# Editing an antibody Fv against a DUF2513 protein

The target is a DUF2513 domain-containing protein from Rhodobacterales.

Target sequence: MAAWQRDIDEIRKLLLEIEAGRGGYCTLPQAAAAAMMLPLDGCLPEAGARKLAYHLELLESAGFARFSRLAGGNWVVHGLTWAGHEFLDNIRCDNAWGAAKDRREALGGFSMAILAELARDLMRARAFAAGG

Starting Fv, numbered sequentially along each chain: VH: QVQLVQSGAEVKKPGSSVKVSCKASGYAFIYSETSWVRQAPGQGLEWIGGIDIKNDKTNYNAKFQGRVTITVDKSTTTAYMELSSLRSEDTAVYFCARDVFLVLGLGLDVWGQGTTVTVSS VL: DIQMTQSPSSLSASVGDRVTITCKASQSIKYVLAWYQQKPGKAPKFLIYAASKLASGVPDRFSGSGSGTDFTLTISSLQPEDFATYFCQQLLDDPKTFGQGTKLEIK

A model of the two together, with the target as the first chain:
């Protein structure tokens, strides 16, 4: 098991932010900014900065979003890929997402691909429901 | 209090080398990046290269690749730029500058005073 | 390499004028653009970052705008100390190229 665990709610949050036009992220920790005599506005504590960097790397490696990684932990957002849009559309609904997460936890976990398929299926079921 | 102080002016012959120093003070040098920029008389600014000090990673403008070496001495918080095989067209003012890492903000926020290098036969 | 083209290369203006300088990138640089002011014999001064954010201590008569490939520096009411050469720089990709400069002269 890897030292870091994917936070599925963080992934969803970041995808929504990027879709909404978020231009960039800063993963420079507050302590490093302070040591360089830089303003701290928008910088995170060490743990939060590392969590953000980890999830941005996951989005990039999964092919969901495109970035340019710049000095000082600056990530310039170019946007969601087609695959990123499709994944987000499958997990967008709060109720379907909540239900999919509950099933993942009850089963001891499964891949993000399976989670997205489950959320899509729950979304599909809602879309065809008479009272939906 | 944050400042960069460069070595003095140099007069060099074609074919020789020059090494310019840039002493940083007032901030944690190891977490920063340093860029080198030159300006020929009456001309614009030209990015030469830079160094990510913590990771010891250099990047150079391809125009200078093979002739430029950027190094740092962490114990003295000093960056160096060495340019070899000098030609008359290398006559310029050479600047060091600190790369700033603000939230969404990138730029060269603090500059050295410049070092004039004159290459003449 | 990303080419940065400034317009105009020089202009003359009077104190109190509104001045606009443009900078065009050969490909999208998103917001990763800085502006600098340079007076003769001096090092450049950091003016604007992220296309539109003022560096510390810069008067609010300076403003920047644009994203992608087209960027503008505006001085809303020119002051005597604003006569200088202005440079844009892209910092998205190496080499971190500058525009050729715009010399702003007193009329």
């Amino acid at each position: 098991m890897a030292a870091w665990q994917r936070d599925i709610d963080e992934i969803r949050k970041l995808l929504l932010e990027i879709e909404a036009g978020r231009g960039g992220y800063c993963t420079l920790p507050q302590a490093a900014a302070a040591a360089m005599m830089l303003p701290l506005d928008g910088c995170l504590p060490e743990a939060g900065a590392r969590k953000l960097a980890y999830h941005l790397e996951l989005l990039e490696s999964a092919g969901f979003a495109r970035f340019s990684r710049l000095a000082g932990g600056n990530w310039v957002v170019h946007g969601l890929t087609w695959a990123g849009h499709e994944f987000l559309d499958n997990i967008r609904c709060d109720n379907a997402w909540g239900a999919a997460k509950d099933r993942r936890e009850a089963l001891g976990g499964f891949s993000m691909a399976i989670l997205a398929e489950l959320a899509r299926d729950l979304m599909r079921a809602r879309a065809f429901a008479a009272g939906g | 209090q944050v400042q960069l102080v460069q070595s003095g002016a140099e007069v060099k012959k074609p074919g020789s080398s020059v090494k310019v120093s840039c002493k940083a003070s007032g901030y944690a040098f190891i977490y920063s990046e340093t860029s080198w920029v030159r300006q020929a008389p009456g001309q614009g600014l030209e990015w030469i290269g830079g160094i990510d000090i913590k990771n010891d990673k250099t990047n150079y403008n391809a125009k200078f690749q093979g002739r430029v070496t950027i190094t740092v001495d962490k114990s003295t918080t000093t960056a160096y730029m060495e340019l070899s095989s000098l030609r008359s067209e290398d006559t310029a003012v050479y600047f060091c500058a600190r790369d700033v890492f603000l939230v969404l903000g990138l730029g060269l926020d603090v500059w050295g005073q410049g070092t004039t290098v004159t290459v003449s036969s | 390499d990303i080419q940065m083209t400034q317009s105009p290369s020089s202009l003359s203006a009077s104190v109190g004028d509104r001045v606009t300088i443009t900078c065009k990138a050969s490909q999208s640089i998103k917001y990763v653009l800085a502006w600098y002011q340079q007076k003769p014999g001096k090092a450049p001064k950091f003016l604007i970052y992220a296309a539109s954010k003022l560096a510390s201590g810069v008067p609010d008569r300076f403003s920047g705008s644009g994203s992608g490939t087209d960027f503008t520096l505006t001085i809303s009411s020119l002051q005597p100390e604003d006569f200088a050469t202005y440079f844009c720089q892209q910092l998205l990709d190496d080499p971190k190229t500058f525009g050729q400069g715009t010399k702003l002269e007193i009329k």

All structures and binding effects here are computed predictions, not experimental measurements.

## Round 1

True or false: A to K at heavy position 28 changes predicted binding very little?

True, so the starting design remains the template, the best design so far. Either residue at this CDR-H1 position rests against target A35 and hydrogen-bonds to it. That bond joins two backbones, which probably explains why the side chain matters little.

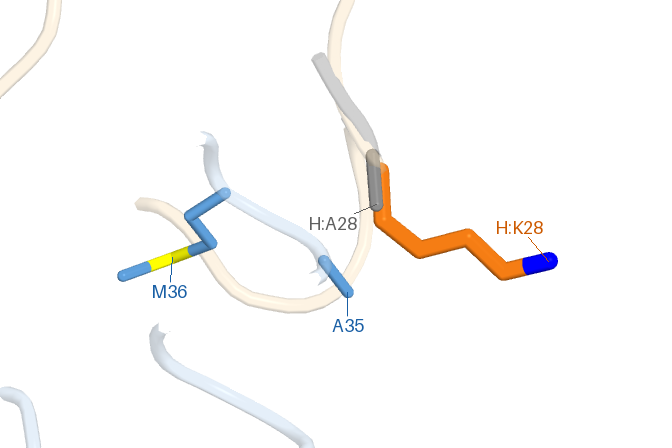
A to K at heavy position 28, with the old side chain gray, the new one orange, and target A35 and M36 blue. Here and below, any dashes link polar atoms that lie close in one sampled model; only those that persist from model to model count as bonds in the text.

## Round 2

Do L to F at heavy position 104 and K to F at light position 30 reduce binding?

No, predicted binding holds, and the template stays. In CDR-H3, heavy F104 keeps target G24 but loses Y25. In CDR-L1, light F30 still meets target V76 and H78 but lacks lysine's hydrogen bond to the V77 backbone. Light L92 also leaves target V76.

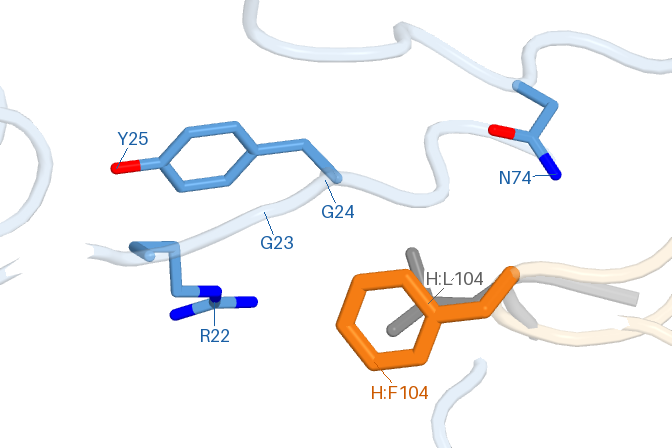
L to F at heavy position 104, near target G24 and Y25.

## Round 3

Do D to L at heavy position 99 and V to Y at heavy position 103 leave affinity unchanged?

No, predicted affinity actually increases, and both CDR-H3 edits enter the template. Heavy L99 grazes target A71, whereas the aspartate had no lasting contact. Heavy Y103 lies against target C26 and G42, as valine did, and its ring may cover them better. Light Y31 loses its hydrogen bond to target G23. Neither edit can be credited alone.

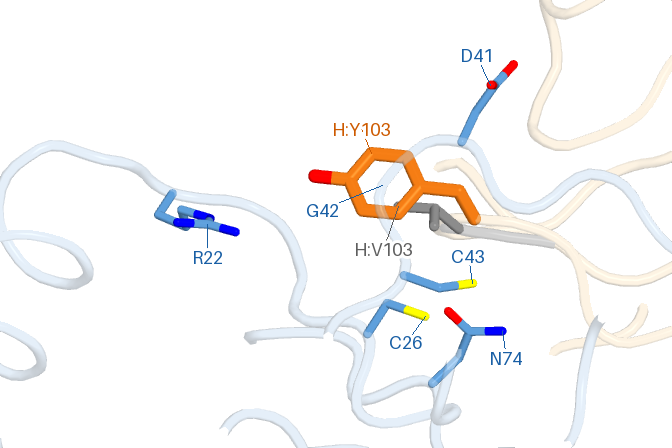
V to Y at heavy position 103, near target C26 and G42.

## Round 4

What does L to I at heavy position 106 do to affinity?

It leaves computed affinity about the same and is not kept. Both isomers reach from CDR-H3 to target L70, suggesting that this hydrophobic contact tolerates either branching pattern.

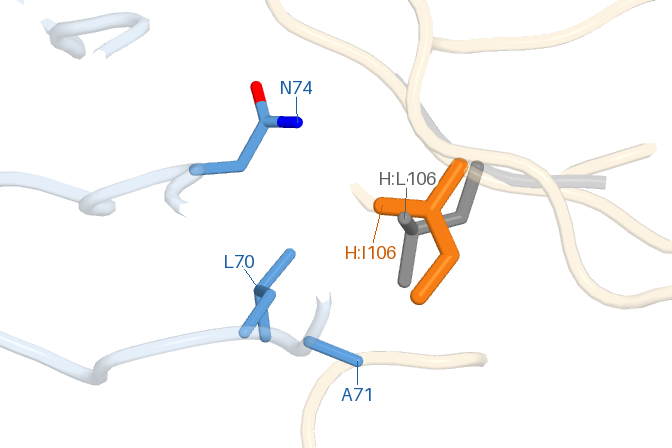
L to I at heavy position 106, beside target L70 and A71.

## Round 5

Is the variant with K to F at light position 30 predicted to bind more strongly?

Yes, it appears to, and it becomes the template. The ring may suit the target's V76 and H78 strand surface better than a flexible, charged lysine, although the bond to target V77 and light L92's contact with target V76 disappear again. In round 2, the accompanying edit or the different template may have masked this benefit.

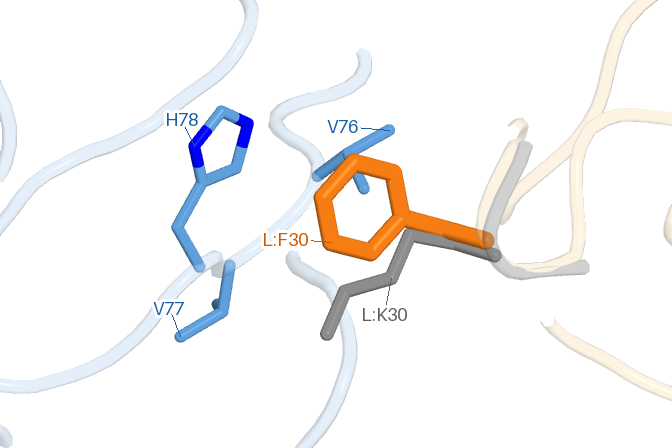
K to F at light position 30, beside target V76, V77 and H78.

## Round 6

Should the variant with R to M at heavy position 98 and L to V at heavy position 102 bind worse than the template?

No, it is expected to bind about the same, and neither edit is kept. In CDR-H3, heavy M98 loses arginine's hydrogen bond to the target M36 backbone. Heavy V102 keeps target L38 but drops a backbone bond to N74. The pose shifts: heavy V2 leaves target M37 and heavy A28 leaves target A35, while CDR-H1 forms new contacts with target L28, A35 and M36 that may compensate.

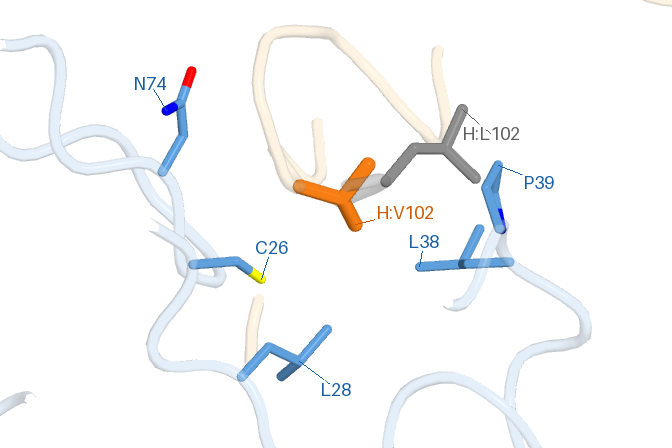
L to V at heavy position 102, near target L38 and N74.

## Round 7

True or false: Y to Q at heavy position 103 with F to I at light position 30 changes binding very little?

False; predicted binding deteriorates sharply, and the template stands. Heavy Q103 retains target G42 but loses C26, and heavy L102 leaves target L38. Light I30 still meets target V76 and H78, and neighbouring light residues gain contacts. Losing two broad aromatic faces plausibly weakens packing, though their shares cannot be separated.

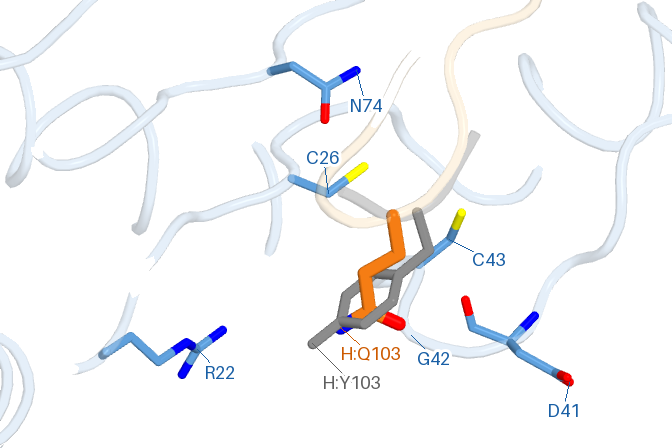
Y to Q at heavy position 103, near target C26 and G42.

## Round 8

Do Y to G at heavy position 103 and G to T at heavy position 105 reduce binding?

Yes, they reduce predicted binding greatly and are discarded. No reliable pose emerges, so the new contacts are unknown. The edits remove the ring covering target C26 and G42 and add a branched side chain where the CDR-H3 backbone bonds to target N74. Either could unseat the loop.

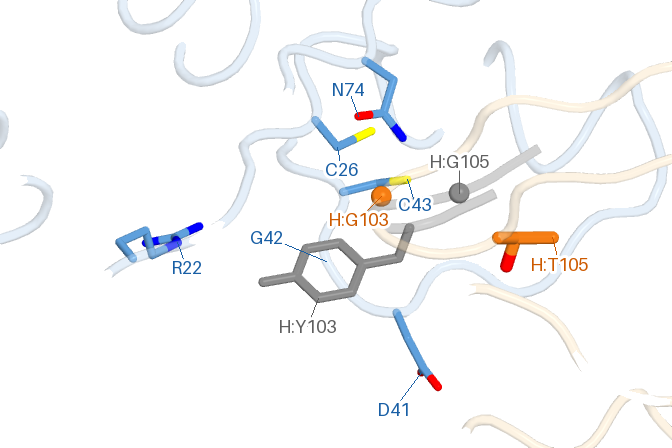
Y to G at heavy position 103 and G to T at heavy position 105, with target C26, G42 and N74.

## Round 9

Do V to L at heavy position 100 and G to L at heavy position 105 leave affinity intact?

No, modelled affinity drops steeply, and the template stays. Heavy L100 meets target L38 as valine did, but heavy positions 102 and 105 both lose their backbone bonds to target N74. Heavy Y103 gains target G24 and Y25 without rescuing the design. Together with round 8, this suggests the loop needs glycine's small size or flexibility at 105, though neither round isolates it.

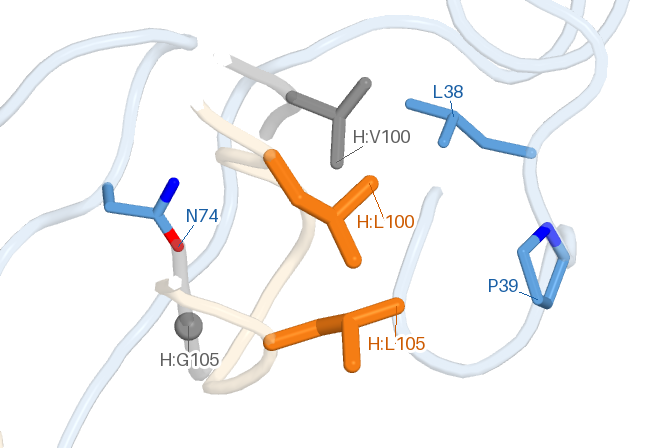
V to L at heavy position 100 and G to L at heavy position 105, with target L38, P39 and N74.

## Round 10

What does Y to F at light position 31 do to affinity?

It lowers predicted affinity, so tyrosine stays. Without its hydroxyl, this CDR-L1 ring still touches target G23 and V76 but no longer G24. That reduced coverage may account for the loss.

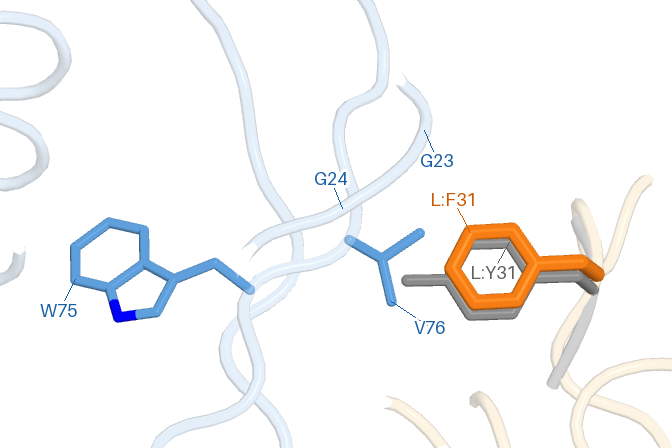
Y to F at light position 31, beside target G23, G24 and V76.

## Round 11

Is the variant with F to P at heavy position 101 and K to Y at light position 96 predicted to bind more strongly?

Yes, it appears stronger, and both edits join the template. Heavy P101 keeps target M36 and G72 and trades A71 for L28. Target A71 now meets heavy L106 and is brushed by light Y96 in CDR-L3, where lysine made no stable contact. Heavy L102 leaves target L38. Proline may stiffen CDR-H3 in a suitable shape, but either edit could supply the gain.

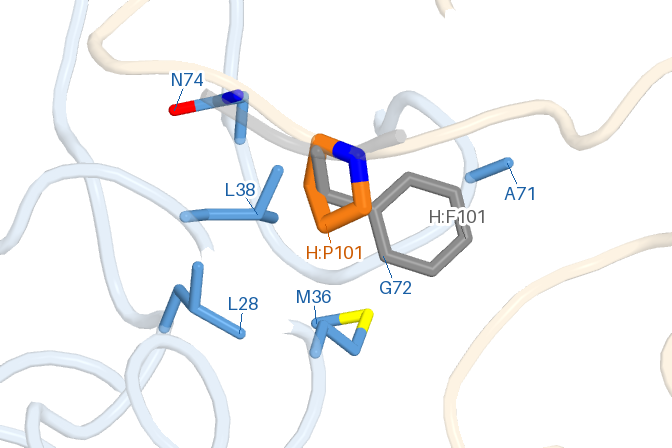
F to P at heavy position 101, among target L28, M36, A71 and G72.

## Round 12

Should the variant with L to S at heavy position 102 and Y to T at light position 31 bind worse than the template?

Yes, it is predicted to bind worse and is set aside. Heavy S102 preserves its backbone bond to target N74, though heavy L104 loses its own. Light T31 loses tyrosine's packing against target G23 and V76, along with the G23 backbone bond present again in this template. Threonine is probably too short, although serine may share the blame.

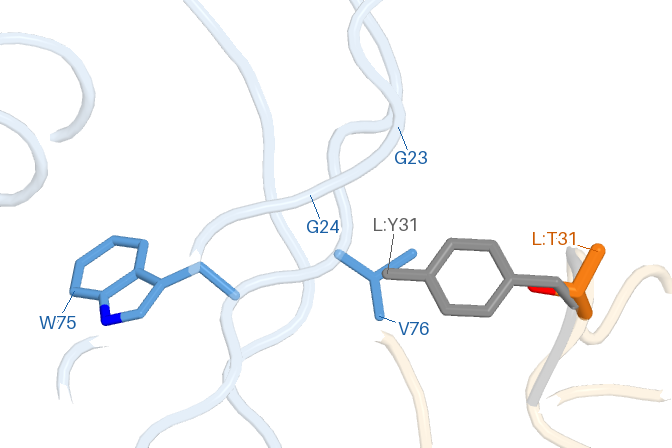
Y to T at light position 31, near target G23 and V76.

## Round 13

True or false: on the current template, Y to F at light position 31 changes predicted binding very little?

True, and the template is unchanged. Light F31 gives up the hydrogen bond to target G23 but stays against G23 and V76, suggesting the ring matters more than the bond. Unlike in round 10, there is no target G24 contact to lose, which may explain the difference.

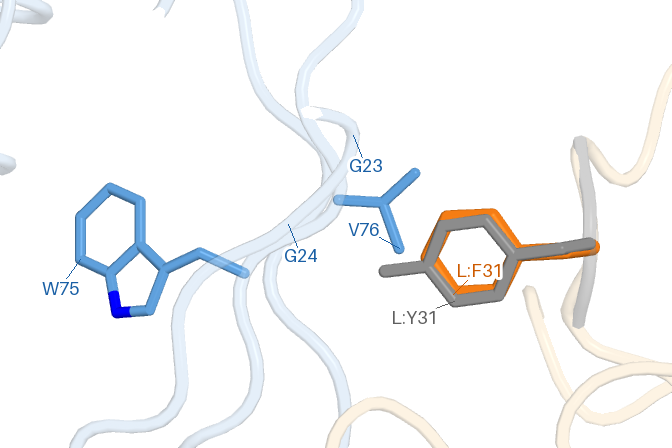
Y to F at light position 31, with target G23, G24 and V76.

## Round 14

Do P to Y at heavy position 101 and L to F at heavy position 106 reduce binding?

Yes, computed binding falls greatly, and neither is kept. Heavy Y101 keeps target G72 and gains A71 but loses L28 and M36. Heavy F106 keeps target L70 and swaps A71 for N74. Phenylalanine at 101 reached target M36 earlier, so ring size alone is an unlikely cause; the hydroxyl, or two bulky residues together, may disturb the loop.

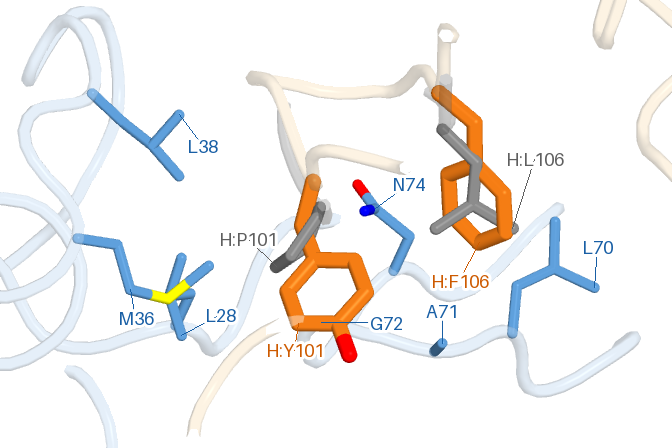
P to Y at heavy position 101 and L to F at heavy position 106, with target L28, M36, L70 and A71.

## What does this target want from a binder?

The best design is the template from round 11, predicted to bind far better than the start. It carries heavy L99, P101 and Y103 and light F30 and Y96.

Final sequence: VH: QVQLVQSGAEVKKPGSSVKVSCKASGYAFIYSETSWVRQAPGQGLEWIGGIDIKNDKTNYNAKFQGRVTITVDKSTTTAYMELSSLRSEDTAVYFCARLVPLYLGLGLDVWGQGTTVTVSS VL: DIQMTQSPSSLSASVGDRVTITCKASQSIFYVLAWYQQKPGKAPKFLIYAASKLASGVPDRFSGSGSGTDFTLTISSLQPEDFATYFCQQLLDDPYTFGQGTKLEIK

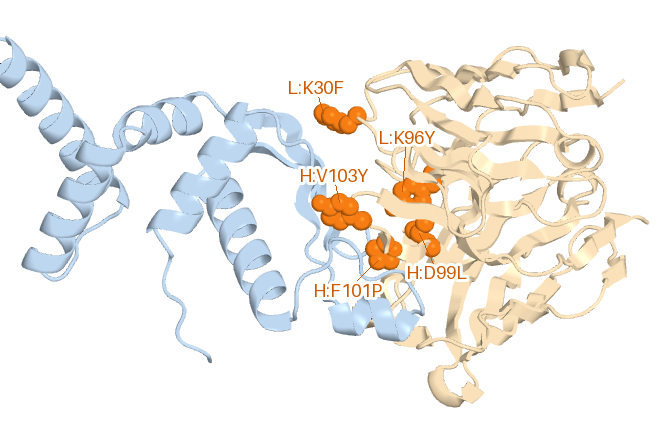
The final complex, with the target pale blue, the binder pale orange, and side chains that differ from the start as orange spheres.

The predictions favor a largely hydrophobic CDR-H3 whose backbone bonds to target N74 through heavy positions 102, 104 and 105. They favor tyrosine at heavy 103 over target C26 and G42, glycine at heavy 105, proline at heavy 101 against target L28 and M36, and an aliphatic residue at heavy 106 on target L70. Most of these preferences rest on paired edits. CDR-H1 lies along the target helix at A35 and M36, accepting alanine or lysine at heavy 28.

On the light chain, they favor aromatic rings around target V76: phenylalanine at light 30, the only gain traced to a single edit, and tyrosine at light 31, where phenylalanine is tolerated on one template but not another.

They disfavor designs that strip the rings from heavy 103 or light 31, add a side chain at heavy 105, or combine tyrosine at heavy 101 with phenylalanine at heavy 106.